Researcher: The target is a bacterial DUF1330 domain-containing protein: MRYKSNNLNLKKMDNQEKSTESAQVTKPAYIMVQMKVNSLEELNQRYAQFAIPILMKHGGQMIAGTPAPNVKEGEWDGNWAAVLQFPSMEAAEGWYNSEEYQPYKNLRINELQSEAGRVVIIPGM

The starting nanobody, numbered sequentially along its chain, is: QLQLVETGGGLVKPGGSLRLSCVVSGFISSNAVQAWVRQAPGKELEWVSSIGTKSGTTYYEDSVKGRFTISTDNAKNTLYLQMSSLKPEDTAVYYCARVDLDGGWRYYWGQGTQVTVSS

This is the structural model for those sequences.
């Protein structure tokens, strides 16, 4: 089985028949990203190829992303927007706060983007 | 579009070895992350190993370090996972995954191949 798009919540494939303690279905979580990166090539070379394996380890998947955001309202001149999906809030928080991610998070914030971006975690319904 | 097909799974005894293959076809960018991800029965997906296609840099989940080796053959557009010293807890469906970095980090997944480690 692959990560399914919105069905990556894994309800269908998990078949939670194991026990009543495991019967609850965790809701997905989403991370919304808006930022302005200095160079997409530099981001890919110094950040993405290292950070994406860590993202995958925590069950994360980018379900939308673009280097050319189409701004409809507000004044924003960023050049990167994305939506990440995780199987749970715990997974999303676990990724963002993981020790292995911190060096790449700090690299991105301090060297690869021109201003502080917006990175927010949203619980799925 | 781009397709990934895994092969090489099977039944093997503890301590044995297998080599998984993933053939990538379609339009293939030069800058990607390729990975193996597995799902054991009743468990969530677990990332196993990754390789950057441009850098050649490899990454391994702690429990497979020293036992599994990820590699590529660029002439054949094939990703490999050499698994040795296999344990019952390695039993899972193994998926090949690819993230194209030049295309906005688009993810592609294969259909999976079953690996069963049993006495």
């Amino acid at each position: 089985m692959r990560y399914k798009s919105n069905n990556l919540n894994l309800k269908k494939m998990d078949n939670q028949e194991k026990s009543t303690e495991s019967a609850q279905v965790t809701k997905p979580a989403y991370i919304m990203v808006q930022m302005k990166v200095n160079s997409l090539e530099e981001l890919n070379q110094r950040y993405a190829q290292f950070a994406i394996p860590i993202l995958m380890k925590h069950g994360g998947q980018m379900i939308a992303g673009t280097p050319a955001p189409n701004v409809k309202e507000g004044e924003w001149d960023g050049n990167w927007a994305a939506v990440l999906q995780f199987p749970s809030m715990e997974a999303a928080e676990g990724w963002y706060n993981s020790e292995e991610y911190q060096p790449y998070k700090n690299l991105r914030i301090n060297e690869l983007q021109s201003e502080a971006g917006r990175v927010v975690i949203i619980p799925g319904m | 579009q781009l397709q990934l097909v895994e092969t090489g799974g099977g039944l093997v005894k503890p301590g044995g070895s297998l080599r998984l293959s993933c053939v990538v076809s379609g339009f293939i960018s030069s800058n990607a992350v390729q990975a193996w991800v597995r799902q054991a029965p009743g468990k969530e997906l677990e990332w196993v190993s990754s390789i950057g296609t441009k850098s050649g840099t490899t990454y391994y989940e702690d429990s497979v370090k020293g036992r599994f080796t990820i590699s590529t053959d660029n002439a054949k557009n094939t990703l490999y996972l050499q698994m040795s010293s296999l344990k019952p807890e390695d039993t899972a469906v193994y998926y090949c995954a690819r993230v194209d970095l030049d295309g906005g980090w688009r993810y592609y997944w294969g259909q999976g191949t079953q690996v069963t480690v049993s006495s």

Modeller: Every structure and binding effect discussed here is a computational prediction, not a measurement.

Researcher: In the binder's CDR3, V99 touches target I52, while W105 lies against target L43, Y47, A48, I52, M62 and W80 and hydrogen-bonds to N44. What's the verdict on V99I with W105S?

Modeller: Unfavourable, with far weaker predicted binding. No reliable bound arrangement emerges. Serine probably leaves a largely hydrophobic pocket empty, though the two mutations can't be judged separately.

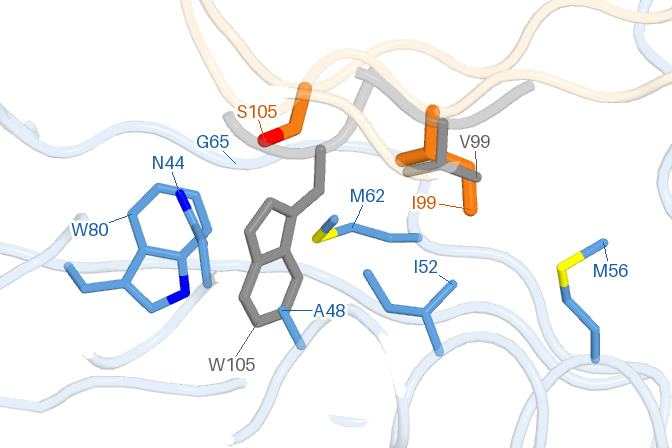
Binder mutations W105S and V99I, with old side chains in gray, new ones in orange, and target residues including N44, I52, M62 and W80 in blue. Only one of the repeated predictions is pictured each time, with dashes for its possible hydrogen bonds; the text goes by what most predictions agree on, which may be fewer bonds.

Researcher: I only have budget for variants that improve binding. Binder K54, in CDR2, grazes target E41 and Q45, and Y107, in CDR3, rests on target M56, Q61 and M62. Does K54I with Y107H qualify?

Modeller: It qualifies; predicted binding goes up, and both mutations are carried forward. I54 brushes target Q49. H107 gives up target M56, keeps Q61 and M62, and hydrogen-bonds to the M62 backbone. Contacts also change elsewhere, and either mutation could account for the gain.

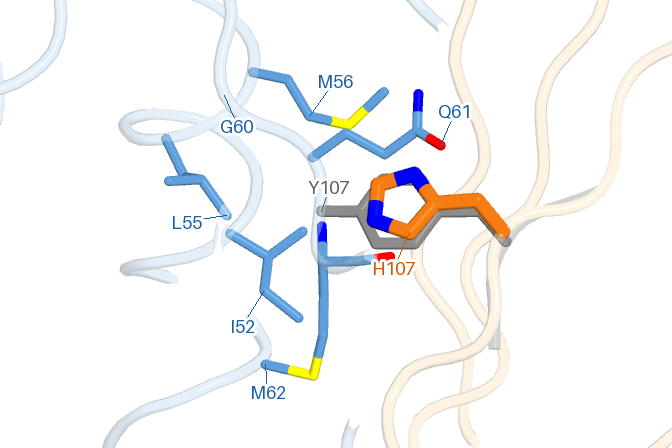
Binder mutation Y107H beside target M56, Q61 and M62.

Researcher: Binder W105 still fills the pocket between the target's helix and its M62 and W80. Does W105V make this a better binder?

Modeller: No, a far worse one in the predictions, with no dependable placement on the target. Hydrophobic character alone seems insufficient: valine can neither span the pocket nor offer a side-chain hydrogen bond to target N44.

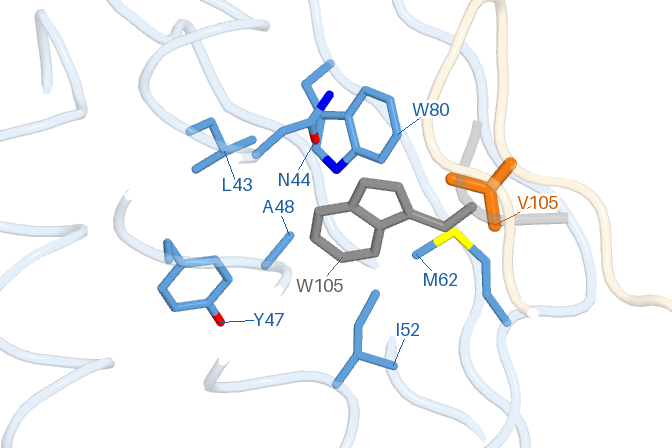
The W105V variant laid onto the earlier design's pose, among target L43, N44, Y47, I52, M62 and W80.

Researcher: Binder A35, in CDR1, contacts target M56. What's the verdict on A35H?

Modeller: Neutral. Predicted binding is about the same, so alanine stays. Histidine also contacts target M56, and binder S50 settles against target P53. There seems to be room for a larger side chain, but little to gain from it.

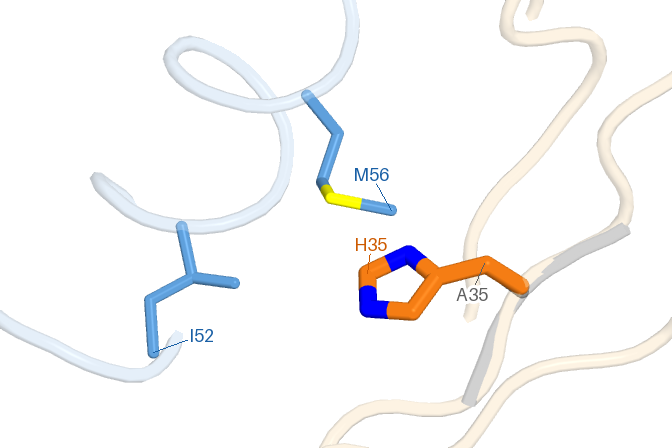
Binder mutation A35H near target I52 and M56.

Researcher: Binder L101, in CDR3, lies along target N44, A48, Q49 and I52, with a backbone hydrogen bond to N44. Does L101K earn a place in my budget?

Modeller: It doesn't; predicted binding drops sharply, and the complex is too uncertain to assign contacts. A flexible, charged lysine is probably a poor substitute for leucine against this partly nonpolar face of the helix.

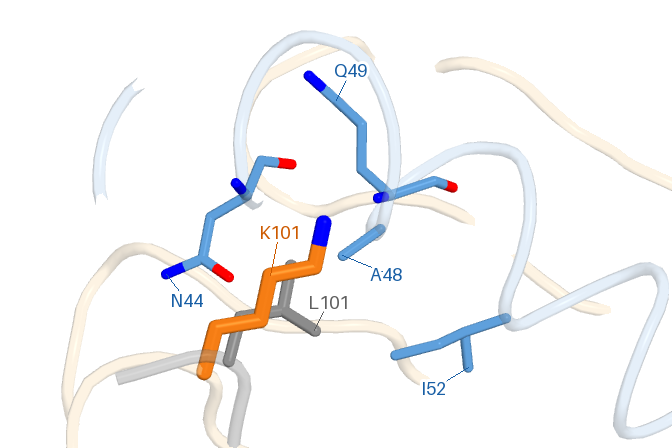
The L101K variant laid onto the earlier design's pose, beside target N44, A48, Q49 and I52.

Researcher: Binder H107 touches target Q61 and M62 and bonds to the M62 backbone. Does H107F make a better binder?

Modeller: No, it's predicted to be about the same, and histidine stays. Phenylalanine keeps both neighbours and adds target M56, but lacks the hydrogen bond. Binder S55 also loses its backbone hydrogen bond to target Q49 and its contact with F50. The added nonpolar packing may offset those losses.

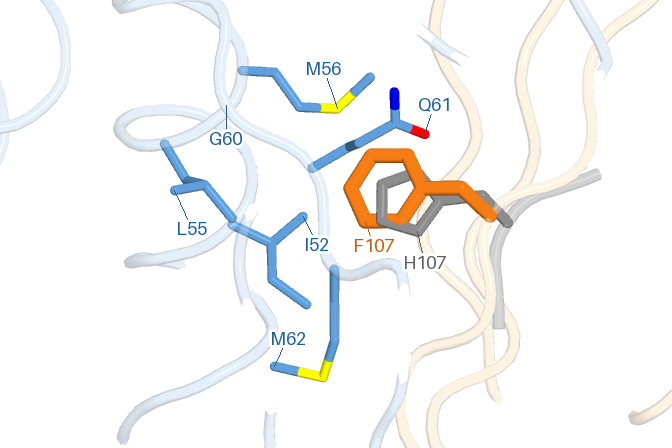
Binder mutation H107F beside target M56, Q61 and M62.

Researcher: Binder S50, in CDR2, only skims target P53, and G104, in CDR3, sits at the edge of target M62, G65 and W80. What's the verdict on S50D with G104A?

Modeller: Unfavourable, with weaker predicted binding. There is no trustworthy structure to explain it. A charge near the target's proline could be costly, or the loop could prefer glycine to alanine, but neither mutation is isolated here.

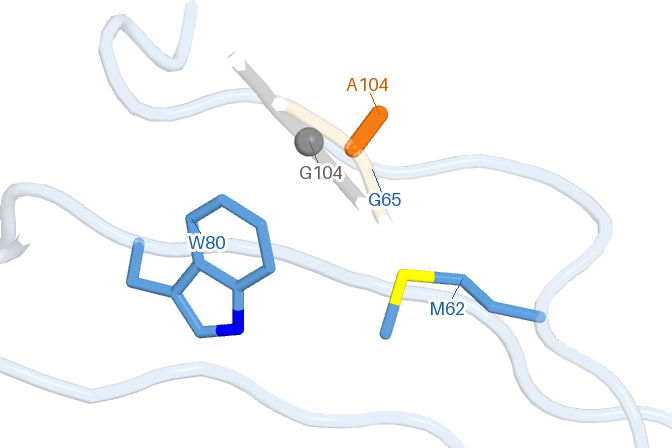
Binder mutation G104A near target M62, G65 and W80.

Researcher: Binder G52, in CDR2, has no consistent contact with the target. Does G52S qualify for the budget?

Modeller: It qualifies; predicted binding goes up greatly, making this the best design so far. The serine hydrogen-bonds to target Q49. The binder shifts, bringing its I54 against target Q45 and Q49 and its W109 against target L10, while its L101 leaves target A48. A small hydroxyl side chain seems well placed to anchor CDR2 on the glutamine.

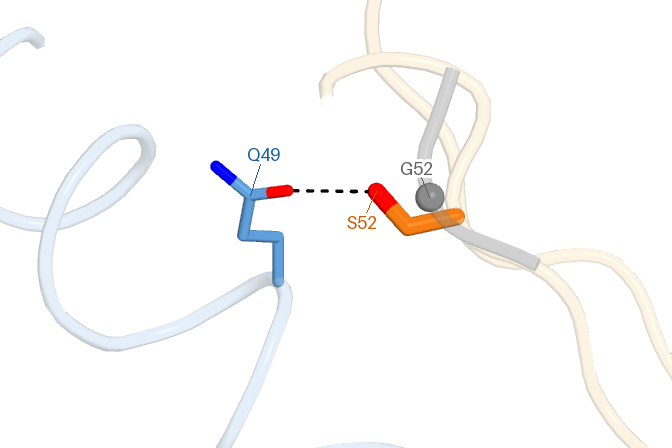
Binder mutation G52S beside target Q49.

Researcher: Binder Y59, also in CDR2, leans on target P53. Does Y59E make this a better binder?

Modeller: Yes, it's predicted to, and E59 is carried forward. The glutamate makes no lasting target contact, but the binder repositions: its S52 packs against target Q49 and its T57 against target F50, while its W109 leaves target L10. Removing the bulky ring may let CDR2 seat more closely, an indirect effect.

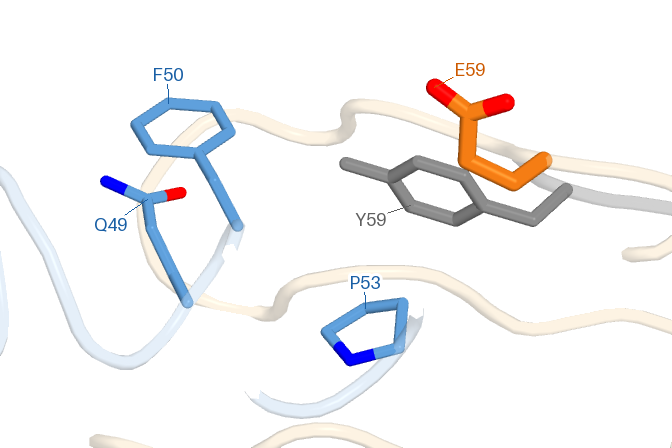
Binder mutation Y59E with target Q49, F50 and P53.

Researcher: In this design, binder W105 retains its pocket contacts and its hydrogen bond to target N44. What's the verdict on W105Q?

Modeller: Strongly unfavourable, with much weaker predicted binding. Glutamine only grazes target M62 and G65, and the binder moves, its I54 trading target Q45 for N44. Glutamine can form hydrogen bonds, so what it probably lacks, like serine and valine, is the broad ring that fills the pocket.

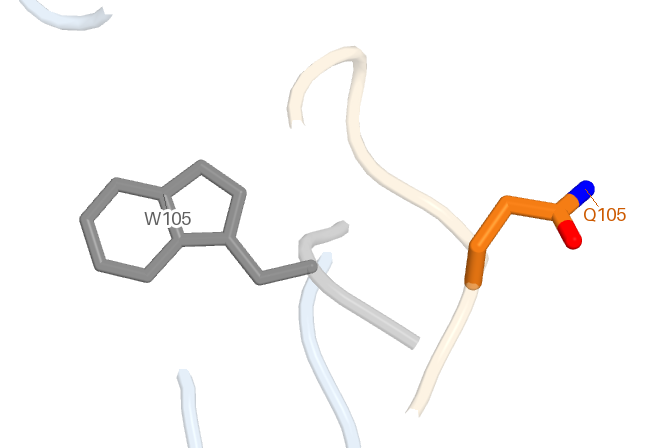
Binder mutation W105Q, with the old binder laid onto the new pose and no target residue near enough to draw.

Researcher: Binder H107 still sits on target Q61 and M62, bonded to the latter's backbone. Is H107W worth my budget?

Modeller: It isn't; predicted binding is flat, so histidine remains. Like phenylalanine, tryptophan covers target M56, Q61 and M62 without the hydrogen bond. A shift also returns binder L101 to target A48. This site appears to accept several aromatic rings.

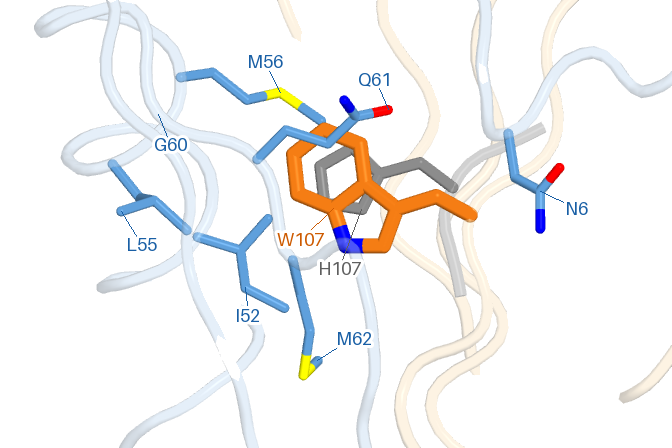
Binder mutation H107W near target L55, M56, Q61 and M62.

Researcher: Binder G104 makes only glancing contact with target M62, G65 and W80. Does G104W make a better binder?

Modeller: No, modelled binding is essentially no different, and glycine stays. Tryptophan reaches target L40, P67 and W80, and the shifted binder brings its Y95 and W109 against target L8. Glycine is evidently not essential here, but the contacts don't explain why the extra packing brings no gain.

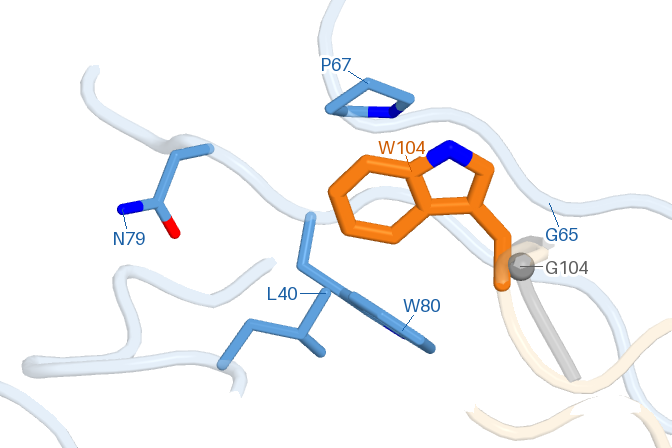
Binder mutation G104W near target L40, P67 and W80.

Researcher: Binder A35 touches target M56. Binder L101 touches target N44 and Q49 and keeps its backbone hydrogen bond to N44. What's the verdict on A35M with L101H?

Modeller: Unfavourable, with far weaker predicted binding and no convincing bound structure. L101H is the likelier cause, since position 35 tolerates histidine whereas lysine at 101 fares badly. Still, A35M may contribute.

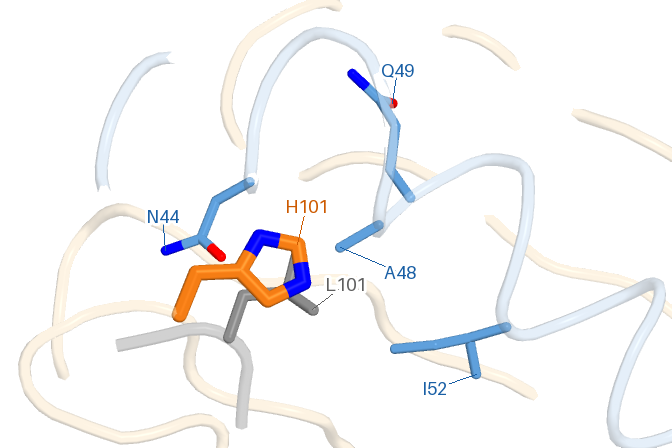
Binder mutation L101H with target N44, A48, Q49 and I52.

Researcher: Binder S52 both presses against target Q49 and hydrogen-bonds to it. Does S52N qualify as an improvement?

Modeller: It doesn't; predicted binding falls steeply. Asparagine scarcely contacts target Q49. As the binder shifts, its I54 loses target Q45 and Q49, and its S55 loses a backbone hydrogen bond to Q49, although its V37 gains target Y3. The larger amide probably can't fit where serine does, unseating its neighbours.

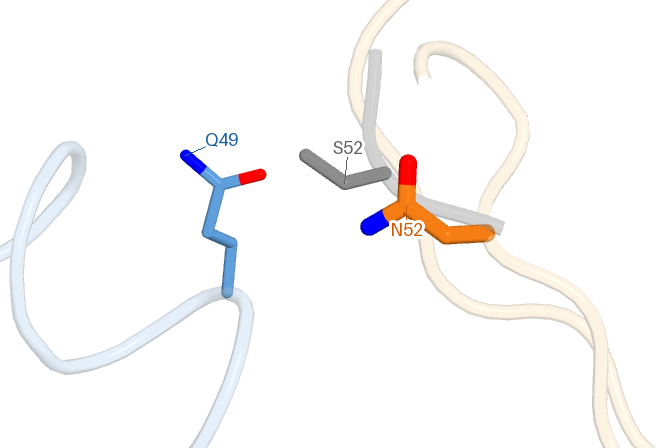
Binder mutation S52N beside target Q49.

Researcher: Binder I54 rests on target Q45 and Q49, and binder L101 on target N44 and Q49, with that backbone hydrogen bond. Does I54V with L101P make a better binder?

Modeller: No, a far worse one by prediction. Valine keeps only target Q49. Proline touches target N44, A48 and I52, but the backbone hydrogen bond is gone. The shifted binder gains other contacts, including a bond from its D102 to target N44, while its S50 and T57 lose target P53 and F50. Proline is rigid and lacks a backbone NH, so it may distort CDR3, though the shorter valine could share the blame.

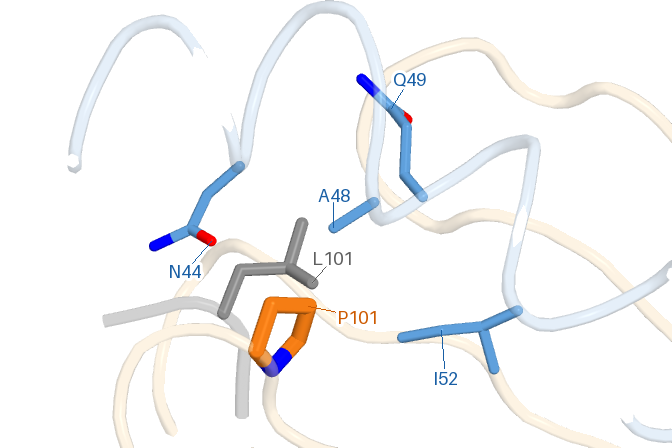
Binder mutation L101P beside target N44, A48, Q49 and I52.

Researcher: With binder I54 against target Q45 and Q49 in the best design so far, what's the verdict on I54Y?

Modeller: Unfavourable, with weaker predicted binding. Tyrosine keeps both contacts and adds target N44, but the binder moves, and its S52 and T57 lose their packing against target Q49 and F50, respectively. The large ring may lever the rest of CDR2 away from the helix.

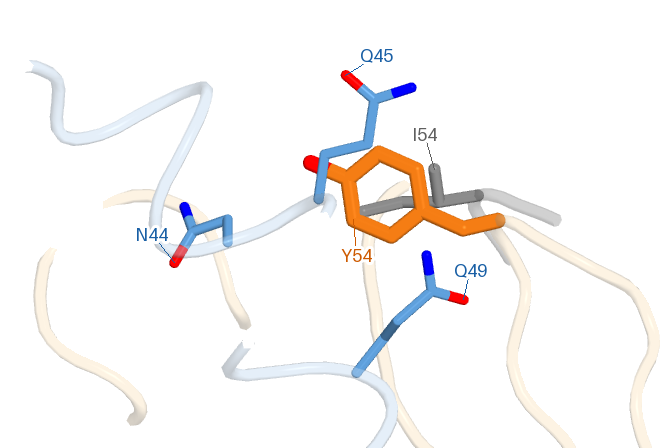
Binder mutation I54Y beside target N44, Q45 and Q49.

Researcher: Which design is best overall?

Modeller: The one carrying G52S, K54I, Y59E and Y107H. It is predicted to bind far better than the start, with a confidently modelled interface. Its sequence is: QLQLVETGGGLVKPGGSLRLSCVVSGFISSNAVQAWVRQAPGKELEWVSSISTISGTTEYEDSVKGRFTISTDNAKNTLYLQMSSLKPEDTAVYYCARVDLDGGWRHYWGQGTQVTVSS

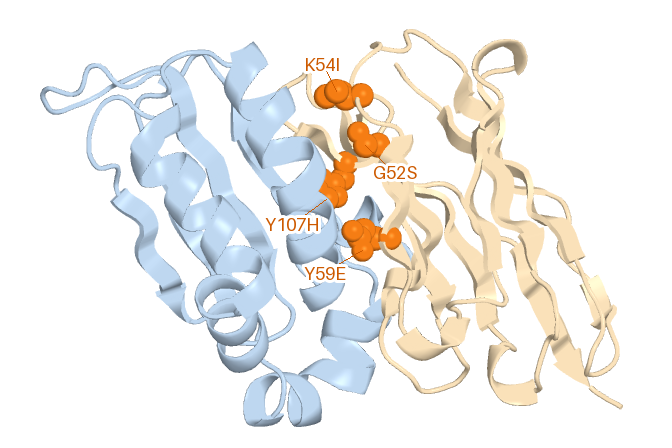
The whole final complex, with the target in pale blue, the binder in pale orange and the side chains that differ from the start as orange spheres.

Researcher: So what does this target want from a binder?

Modeller: The predictions favour gripping its helical stretch from L43 to K57 and the neighbouring strands. In binder CDR3, they favour W105 filling the hydrophobic pocket and L101 lying along the helix, both hydrogen-bonded to target N44. Binder position 107 covers target Q61 and M62 about equally well with histidine, phenylalanine or tryptophan.

In binder CDR2, they favour a close fit around target Q49: a small hydrogen-bonding serine at 52, isoleucine over tyrosine at 54, and glutamate over tyrosine at 59, apparently through its effect on seating. Binder V33, W47, S55, T57 and V99 also contact the helix, but no variant isolates their contributions.

The predictions argue against smaller residues at binder position 105, lysine at 101 and asparagine at 52. Histidine or proline at 101, and S50D with G104A, are also suspect, though seen only in paired mutations. Extra bulk from A35H or G104W brings no expected gain, so fit seems to matter more than simply touching more of the target.